# Reading a nanobody interface one mutation at a time

The target is a UspA domain-containing protein from Streptomycetaceae.

Target sequence: MRVVVGVSGSPGSLAALHRAVAEARRAAERGGAAQVLALHAWEPPGGEFGYRRSPFPPLLSAVREEAERRLREAVAETGADRAGVPVTALTVRAAPATALLTAADRPDDLLVLGPAGTWWHRGLRASVPAHCVRRSRCPVLVVPRPELALLLDGLTRRAVDAELRDLVARG

Starting nanobody, numbered straight along the chain: QVQLQESGGGLVQAGGSLRLSCAASGSLSRLSVMGWYRQAPGKQRELVAVITSVKTEYADSVKGRFTISRDNAKNTVYLQMDSLRPEDTAVYYCNAENLFSDDEEYWGQGTQVTVSS

Modelled complex:
């Protein structure tokens, strides 16, 4: 069993990486072979169409090396490289959904994704998770935004609002 | 959100030097790939130089004459341009992006560099 996970460095994608490791460990505990494929998709600055109008291969190597460094940092931050299952980190020059679907191409694979958040700035409504679910040949698991991060956001805002009200009242 | 503003362009004689600056209005800490691009009238925008956390790369046409650097404390990227030629005449644009987020790519509005023969 290969557990394929998309990693973007966001808290949601790191939660997805943690879940992917957990799924692989559970499969290994049942006596099956299991591994994690941690995948980061990247494109050149200005996008593929912009790059192709004035190609410059040294740009691609510089960007790929930086992407590899960032992916290794994400794997180390989660402890995934010390989790007791094989973890392979890959960077792929492609759109995220294309990279993930190409990598998770076996029926016995599991595709693990973080929440769709980062594609909204381009006006696209079709999210990477939705695209993967429609096209995947294997099960897809979408990990929600971590509950603790949502709780902390709410608690922090309430605490700041309460402190501000208290300051005004003493005023 | 980050806004980029280039400065330091102008008119200079061939063989002269200019230093371009790209100031960011926000933190550059998440932006892992930064670069300078240029566009001459009637031509496509092309890469001049790129800087990452691990290396720098230059277009062949500027290698040995131009130097890219960054100062994270000042949230600024620089392009030192020496031995300028008329062919370097263009609008120069700063770019910065976070490879882990496709909504964190930023472009400046550009600064004109004109090199007279």
């Amino acid at each position: 069993m290969r557990v394929v996970v998309g990693v973007s460095g966001s808290p949601g994608s790191l939660a997805a990486l943690h879940r992917a490791v957990a799924e692989a460990r559970r499969a290994a505990e049942r006596g099956g072979a299991a591994q994690v494929l941690a995948l980061h998709a990247w494109e050149p600055p200005g996008g593929e169409f912009g790059y192709r109008r004035s190609p410059f291969p040294p740009l691609l190597s510089a960007v790929r090396e930086e992407a590899e460094r960032r992916l290794r940092e994400a794997v180390a931050e989660t402890g995934a490289d010390r989790a007791g299952v094989p973890v392979t980190a890959l960077t792929v020059r492609a759109a995220p959904a294309t990279a993930l679907l190409t990598a998770a191409d076996r029926p016995d694979d599991l595709l693990v994704l973080g929440p769709a958040g980062t594609w909204w700035h381009r006006g696209l409504r079709a999210s990477v998770p939705a695209h993967c679910v429609r096209r995947s040949r294997c099960p897809v698991l979408v990990v929600p935004r971590p509950e603790l991060a949502l709780l902390l956001d709410g608690l922090t805002r309430r605490a700041v609002d309460a402190e501000l009200r208290d300051l005004v009242a003493r005023g | 959100q980050v806004q980029l503003q280039e400065s330091g362009g102008g008119l200079v004689q061939a063989g002269g030097s200019l230093r371009l600056s790209c100031a960011a209005s926000g933190s550059l800490s998440r932006l892992s790939v930064m670069g300078w691009y240029r566009q001459a009238p009637g031509k496509q925008r092309e890469l001049v130089a790129v800087i990452t956390s691990v290396k720098t790369e230059y277009a062949d046409s500027v290698k040995g004459r131009f130097t890219i650097s960054r100062d994270n404390a000042k949230n600024t990227v620089y392009l030192q341009m020496d031995s300028l030629r008329p062919e370097d005449t263009a609008v120069y644009y700063c770019n910065a992006e976070n490879l882990f987020s496709d909504d964190e790519e930023y472009w400046g509005q550009g600064t004109q560099v004109t090199v007279s023969s």

Everything below, structures and binding effects alike, is computed from modelled interfaces, and nothing has been measured.

## 1. N95R with F100P

Both mutations fall in the binder's CDR3. Do they improve, impair or maintain binding? They likely impair it, and by a large margin, so the baseline stays as it is. In the baseline, F100 nestles against the target's S8, G9, H40, R70 and L71, while N95 only comes near P45. The mutant has no dependable modelled placement, so its new contacts can't be read. Proline lacks the aromatic ring that fills this pocket, which may be part of the trouble, but the pair can't be separated.

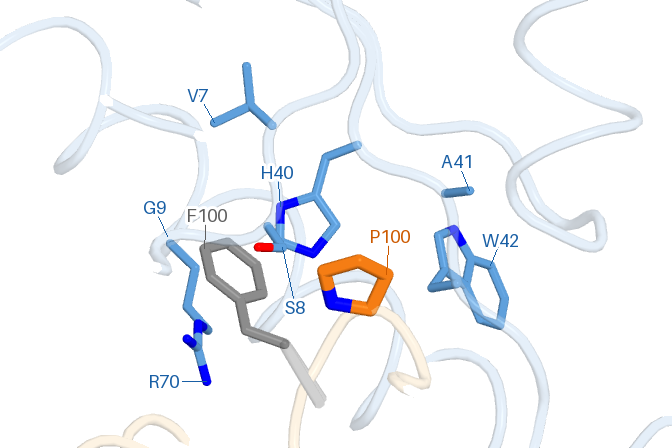
F100P in close-up, with the old side chain in gray, the new one in orange and target residues including S8, G9, H40 and R70 in blue. These views use one predicted model apiece and draw its polar contacts as dashes; the text counts only contacts that most of the models share.

## 2. F100W

Does swapping one aromatic for a larger one at CDR3 position 100 enhance binding? No, predicted binding is essentially unaltered, and the baseline keeps F100. W100 holds every target contact that F100 had and also reaches V7 and A74. Elsewhere, the binder's K55 loses its packing against the target's E65. The pocket seems to accept either flat, greasy ring, and the extra surface brings no predicted gain.

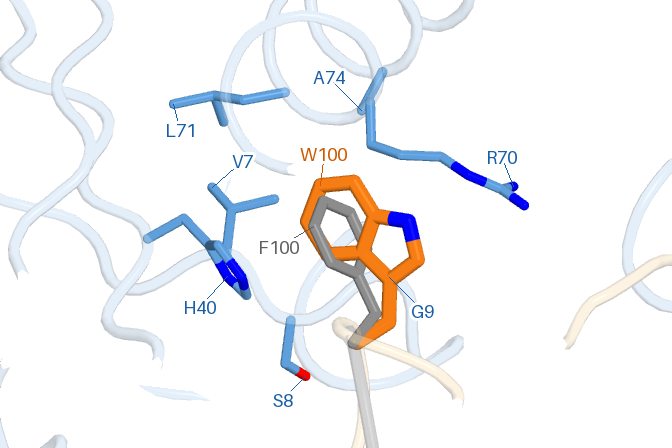
F100W in close-up, beside target residues V7, S8, G9, H40, R70, L71 and A74.

## 3. E97F with D102N

Should this CDR3 pair go into the affinity-maturation round? It's optional: predicted binding seems unaffected, and the baseline doesn't change. E97 starts out near the target's E43, P45 and G46 without a firm contact, and F97 settles against P45. D102 sits loosely by R122, while N102 drifts near E43 and H121, just as loosely. The new contact at P45 looks sensible for a hydrophobic ring, yet the pair as a whole shows no benefit.

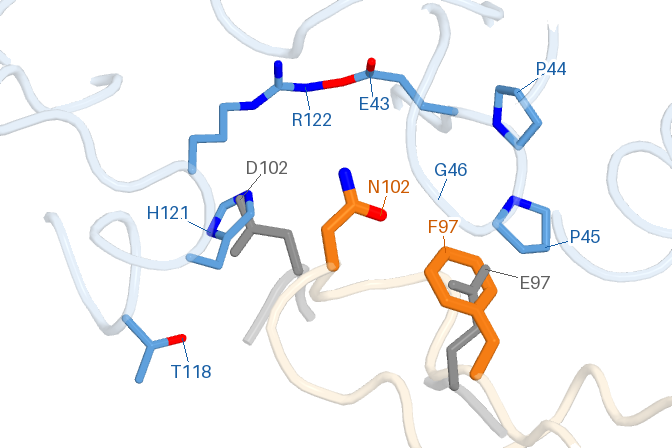
D102N and E97F in close-up, near target residues E43, P45, H121 and R122.

## 4. E97F with S101G

Imagine a binder that differs from the baseline only by these two CDR3 mutations. How would its affinity compare? It is predicted to be higher, a plain improvement, and this mutant becomes the new baseline. F97 again rests on the target's P45. S101 has no steady target contact, whereas G101 forms a backbone-to-backbone hydrogen bond with S8. Glycine's flexibility may help the loop make that bond. Since E97F is level with the baseline when paired with D102N, S101G may matter here, but neither mutation is tested alone.

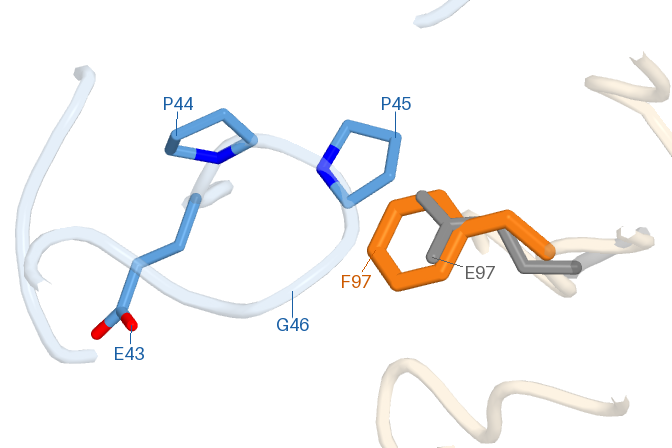
E97F in close-up, against target residues E43, P44, P45 and G46.

## 5. V50F

What does a phenylalanine at position 50, in CDR2, do to the interaction with the target? It is predicted to loosen it, plainly though not drastically, so V50 stays. V50 packs against L59 on the target. F50 touches more: F56, P58, L59 and A62. The cost appears next door, where the binder's S32 loses E66, V33 loses V63 and T52 loses A62. The likeliest reading is that the bulkier ring crowds its neighbours out of place.

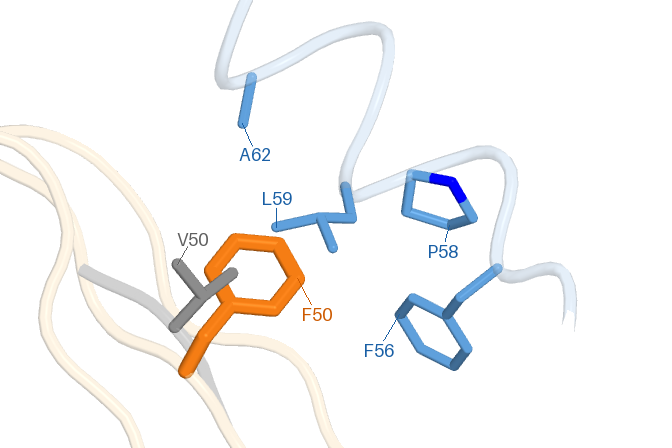
V50F in close-up, with target residues F56, P58, L59 and A62.

## 6. F97Y with G101Q

Do these two CDR3 mutations improve, impair or maintain binding? They likely maintain it, and the baseline carries on unchanged. Y97 still packs on the target's P45, adds V63, and its side chain hydrogen-bonds to the backbone of E43. Q101 gives up the backbone bond to S8 and merely sits close to it. One gain and one loss may be balancing out, though the pair can't show that directly.

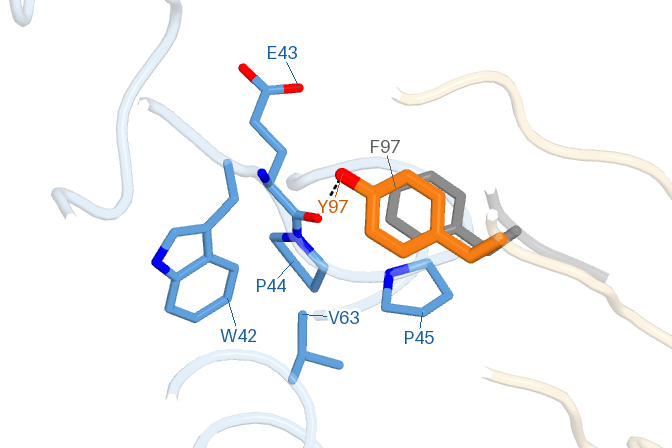
F97Y in close-up, beside target residues E43, P45 and V63.

## 7. S53P with F97E

Does this pair, one mutation in CDR2 and one in CDR3, enhance binding? No, it is predicted to reduce it severely, and the baseline stands. S53 is well anchored, with a backbone hydrogen bond to the target's E66 and side-chain bonds to E66 and R69. F97 rests on P45. The mutant's modelled placement is unreliable, so nothing can be said of its new contacts. Proline has no hydroxyl with which to replace the serine's bonds, a plausible reason for some of the loss, but the share owed to F97E is unknown.

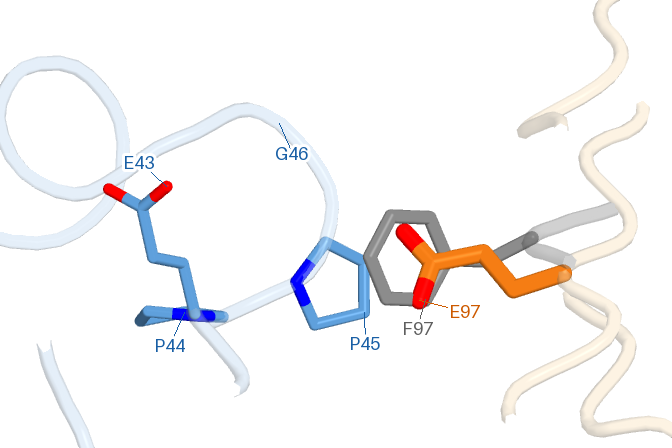
F97E in close-up, near target residues E43, P44, P45 and G46.

## 8. D103G

Should D103G, in CDR3, go into the affinity-maturation round? It's optional, as predicted binding seems unaffected, and the baseline keeps its aspartate. D103 lies close to A41 and W42 on the target without a firm contact. G103 is just as loosely placed, now near H121 and R122. With so little resting on this side chain, removing it would be expected to cost little.

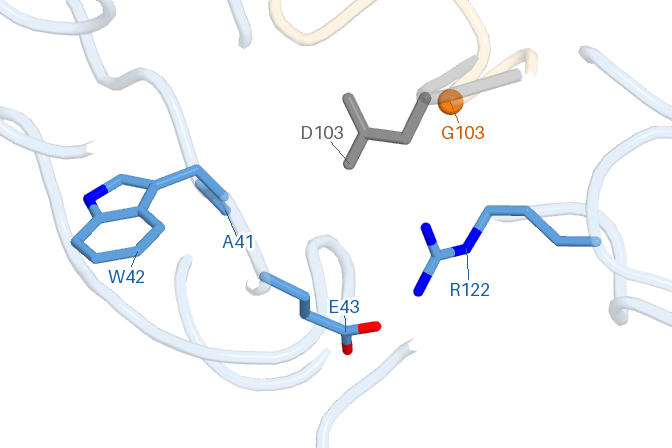
D103G in close-up, with target residues A41, W42, E43 and R122.

## 9. V50Q with L99F

Imagine the baseline with V50Q in CDR2 and L99F in CDR3. How would its affinity for the target compare? It is predicted to be far lower, and neither mutation is kept. V50 packs on the target's L59, and L99 on V63, E66 and A67. The model finds no trustworthy placement for the mutant, so how the new residues sit is unknown. A polar glutamine is a poor match for greasy L59, which may contribute, but the two mutations aren't separated.

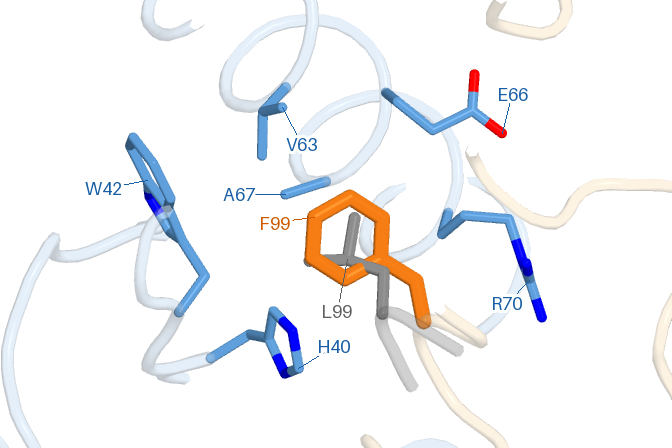
L99F in close-up, around target residues H40, V63, E66, A67 and R70.

## 10. E105D

What does trading glutamate for aspartate at CDR3 position 105 do to the interaction? It is predicted to tighten it, a plain gain, and D105 joins the baseline. The local contacts don't change: both side chains pack on the target's P45 and hydrogen-bond to the backbone of G46. Around them, F100 gains A67 but loses G9, D103 gains a hydrogen bond to H40, and G101 loses its backbone bond to S8. Aspartate keeps the charge on a shorter side chain, but these mixed shifts don't clearly explain the gain.

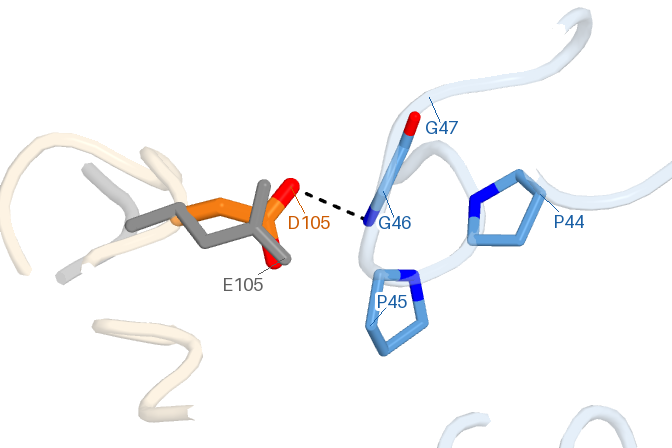
E105D in close-up, next to target residues P44, P45, G46 and G47.

## 11. V33E with F100V

Do V33E, in CDR1, and F100V, in CDR3, improve, impair or maintain binding together? They likely impair it badly, so the baseline is untouched. V33 packs on the target's V63 and E66, while F100 lies against S8, H40, A67, R70 and L71. The mutant gives no reliable modelled interface to compare. V33E would bring a negative charge towards the negatively charged E66, a likely source of repulsion, while F100V gives up the ring. Which hurts more remains open.

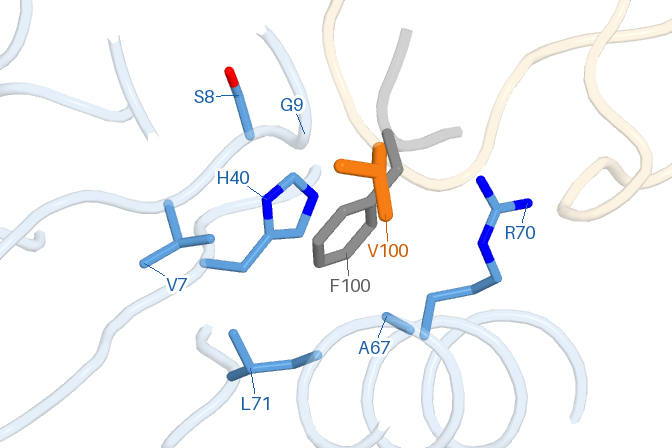
F100V in close-up, laid onto the earlier design's pose, with target residues S8, H40, A67, R70 and L71.

## 12. L31F

Does L31F, in CDR1, enhance binding? No, predicted binding is about the same, and the baseline keeps L31. Neither side chain has a steady contact with the target, which fits the flat result. There is some reshuffling in CDR3: L99 gains V63 and F100 gains G9, while F100 loses A67, D103 loses its hydrogen bond to H40 and D105 loses P45. None of it adds up to a predicted change.

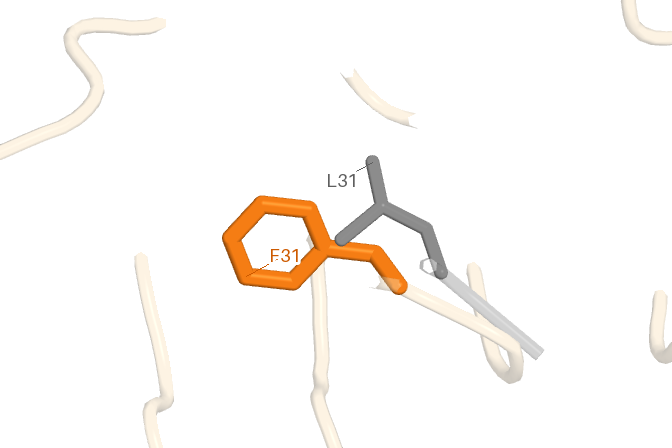
L31F in close-up, with no target residue near enough to be drawn.

## 13. L99V with D103G

Should this CDR3 pair go into the affinity-maturation round? Yes; it seems to boost predicted binding plainly, and it forms the new baseline. L99 packs on the target's E66 and A67. V99 keeps both, adds W42 and V63, and makes a backbone hydrogen bond to H40. D103 gives up its own hydrogen bond to H40 and its packing on W120, leaving G103 with no steady contact. The smaller valine may let this stretch sit closer. D103G alone is neutral on an earlier baseline, which hints at L99V without proving it.

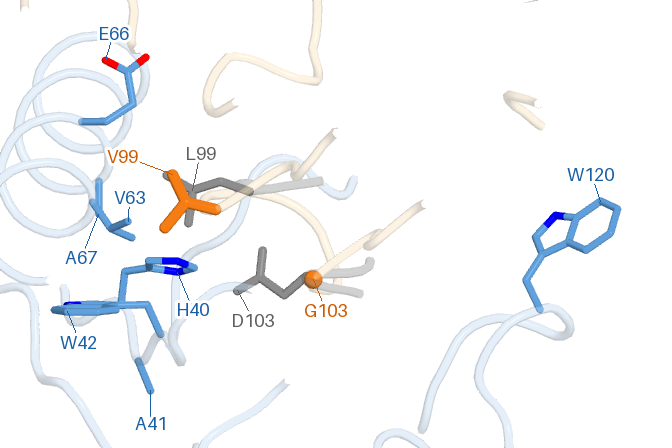
L99V and D103G in close-up, among target residues H40, W42, V63, E66, A67 and W120.

## 14. F97Y

Imagine the baseline with F97Y, in CDR3, as its only change. How would its affinity compare? It is predicted to be roughly the same, so F97 remains. Y97 keeps the packing on the target's P45, and its side chain adds a hydrogen bond to the backbone of E43. That extra bond brings no predicted advantage, perhaps because the ring's contact with P45 already does most of the work here.

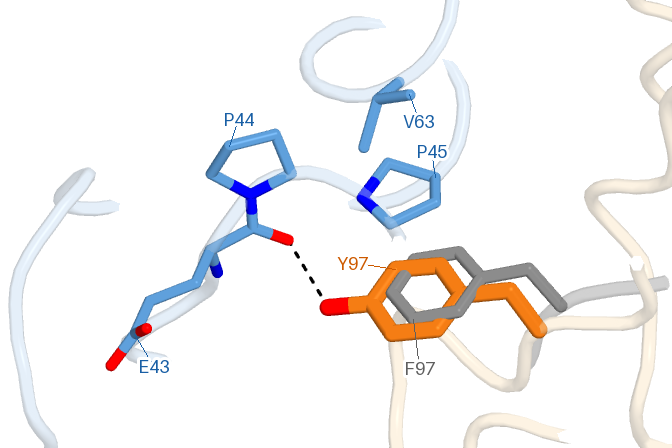
F97Y in close-up, beside target residues E43, P44, P45 and V63.

## 15. T52Q

What does T52Q, in CDR2, do to the interaction with the target? It is predicted to loosen it greatly, and T52 stays in the baseline. On paper Q52 looks well connected: it packs on A62, and its side chain hydrogen-bonds to E66 and to the backbone of A62. But the binder's S53 loses both its backbone and side-chain bonds to E66, and L47 loses L59. The longer glutamine probably pushes its neighbours away from the helical surface that compact T52 fits.

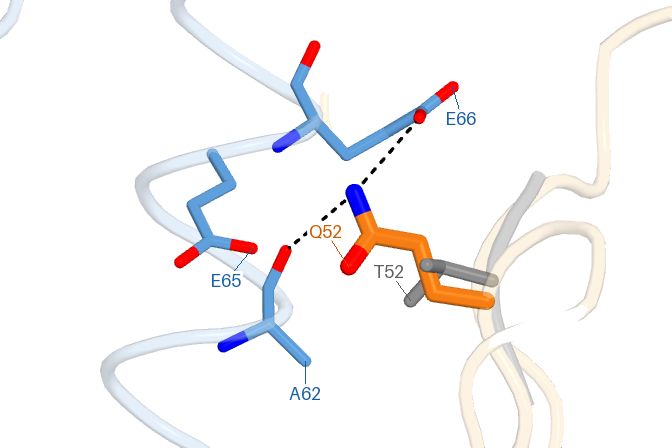
T52Q in close-up, over target residues A62, E65 and E66.

## 16. S32A with F100Y

Do S32A, in CDR1, and F100Y, in CDR3, improve, impair or maintain binding? They likely impair it, plainly, and the baseline is kept. A32 still packs on the target's E66 but loses the serine's hydrogen bond to it. Y100 keeps only R70, where F100 also touches V7, S8, G9, H40, L71 and A74 and makes a backbone bond to G9. Tyrosine's polar hydroxyl may suit this mostly greasy pocket poorly, though S32A could share the blame.

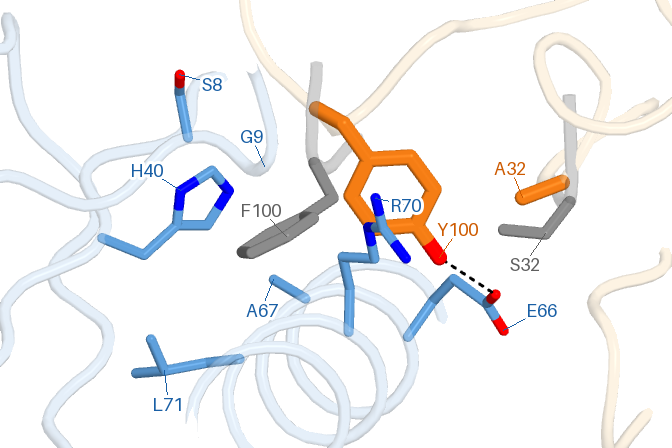
F100Y and S32A in close-up, with target residues S8, G9, H40, E66, R70 and L71.

## 17. S53Y

Does S53Y, in CDR2, enhance binding? No, predicted binding is about level, and the baseline retains S53. Y53 preserves the backbone hydrogen bond to the target's E66. It loses the side-chain bonds to E66 and R69 but packs its ring on R69. Nearby, V54 gains packing on E65, and K55 gains a hydrogen bond to S61. The new contacts may compensate for the lost ones.

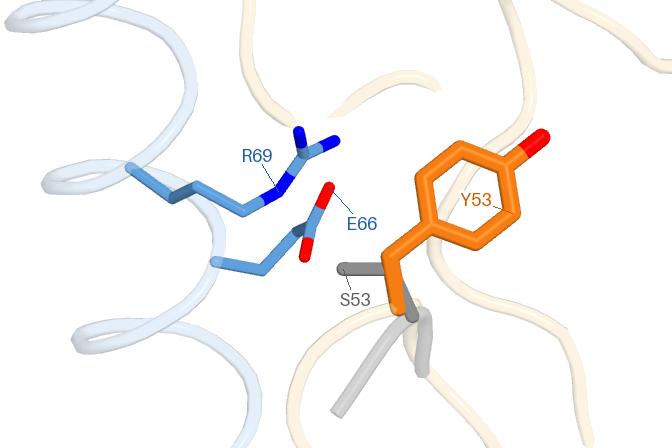
S53Y in close-up, at target residues E66 and R69.

## 18. R30K with F100R

Should R30K, in CDR1, and F100R, in CDR3, go into the affinity-maturation round? No; together they seem to undermine predicted binding severely, and the baseline holds. K30 gains a backbone hydrogen bond to the target's R70. R100, however, keeps only S8 from F100's broad set of contacts, and V99 loses W42 and V63. A positive charge in a pocket bordered by the target's own R70 is an unlikely fit, though R30K's part isn't isolated.

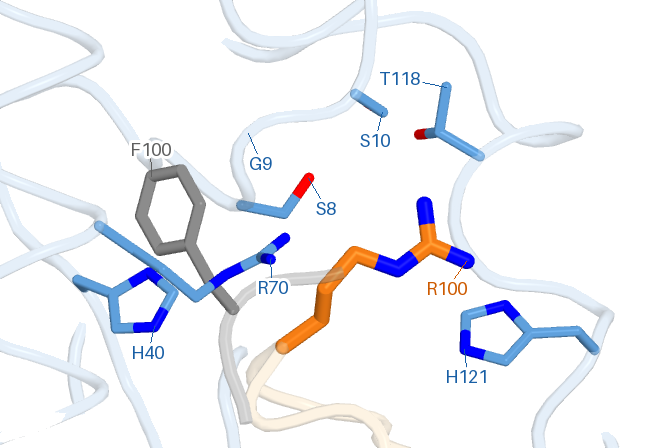
F100R in close-up, near target residues S8, G9, H40, R70 and H121.

## The best design

The best design overall is the baseline set by L99V with D103G. It differs from the start by E97F, L99V, S101G, D103G and E105D, and its predicted improvement over the start is large.

Final nanobody: QVQLQESGGGLVQAGGSLRLSCAASGSLSRLSVMGWYRQAPGKQRELVAVITSVKTEYADSVKGRFTISRDNAKNTVYLQMDSLRPEDTAVYYCNAFNVFGDGEDYWGQGTQVTVSS

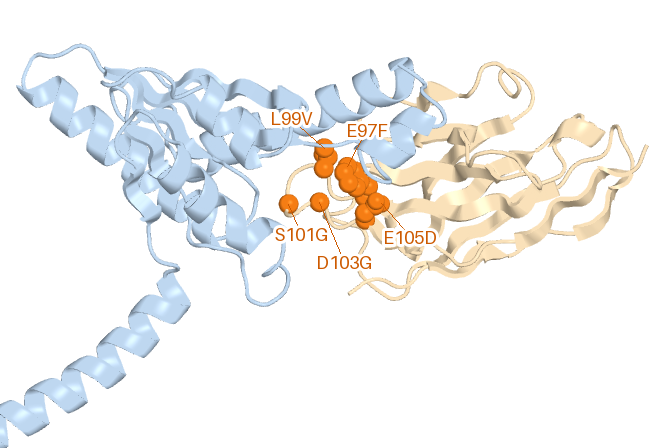
The whole final complex, with the target in pale blue, the binder in pale orange and the side chains that differ from the start as orange spheres.

## What this target wants from a binder

The predictions favor a large, greasy aromatic at position 100, set among the target's V7, S8, G9, H40, R70, L71 and A74. Phenylalanine and tryptophan score alike; proline, valine, arginine and tyrosine all do worse, though always alongside a second mutation. At 99, a compact valine looks best, with the caveat that it arrives with D103G. At 97, an aromatic ring against P45 serves well, and tyrosine matches phenylalanine.

Across the helical surface around L59, A62 and E66, small side chains are favored. V50 and T52 are better left alone, since V50F and T52Q each lower predicted binding unaided. S53 bonds to E66 and R69; tyrosine is tolerated there, while proline appears only in a failing pair. At 105, a short acidic side chain that bonds to the backbone of G46 is preferred. Positions 31 and 103 carry little and have room for change.

What to avoid is bulk or length in CDR2 where neighbours are already well placed, and charge in the position 100 pocket. Negative charge facing E66 is also a risk, though V33E is seen only in a pair. Extra contacts alone are a poor guide: V50F and T52Q both gain some, and both are predicted to bind less well.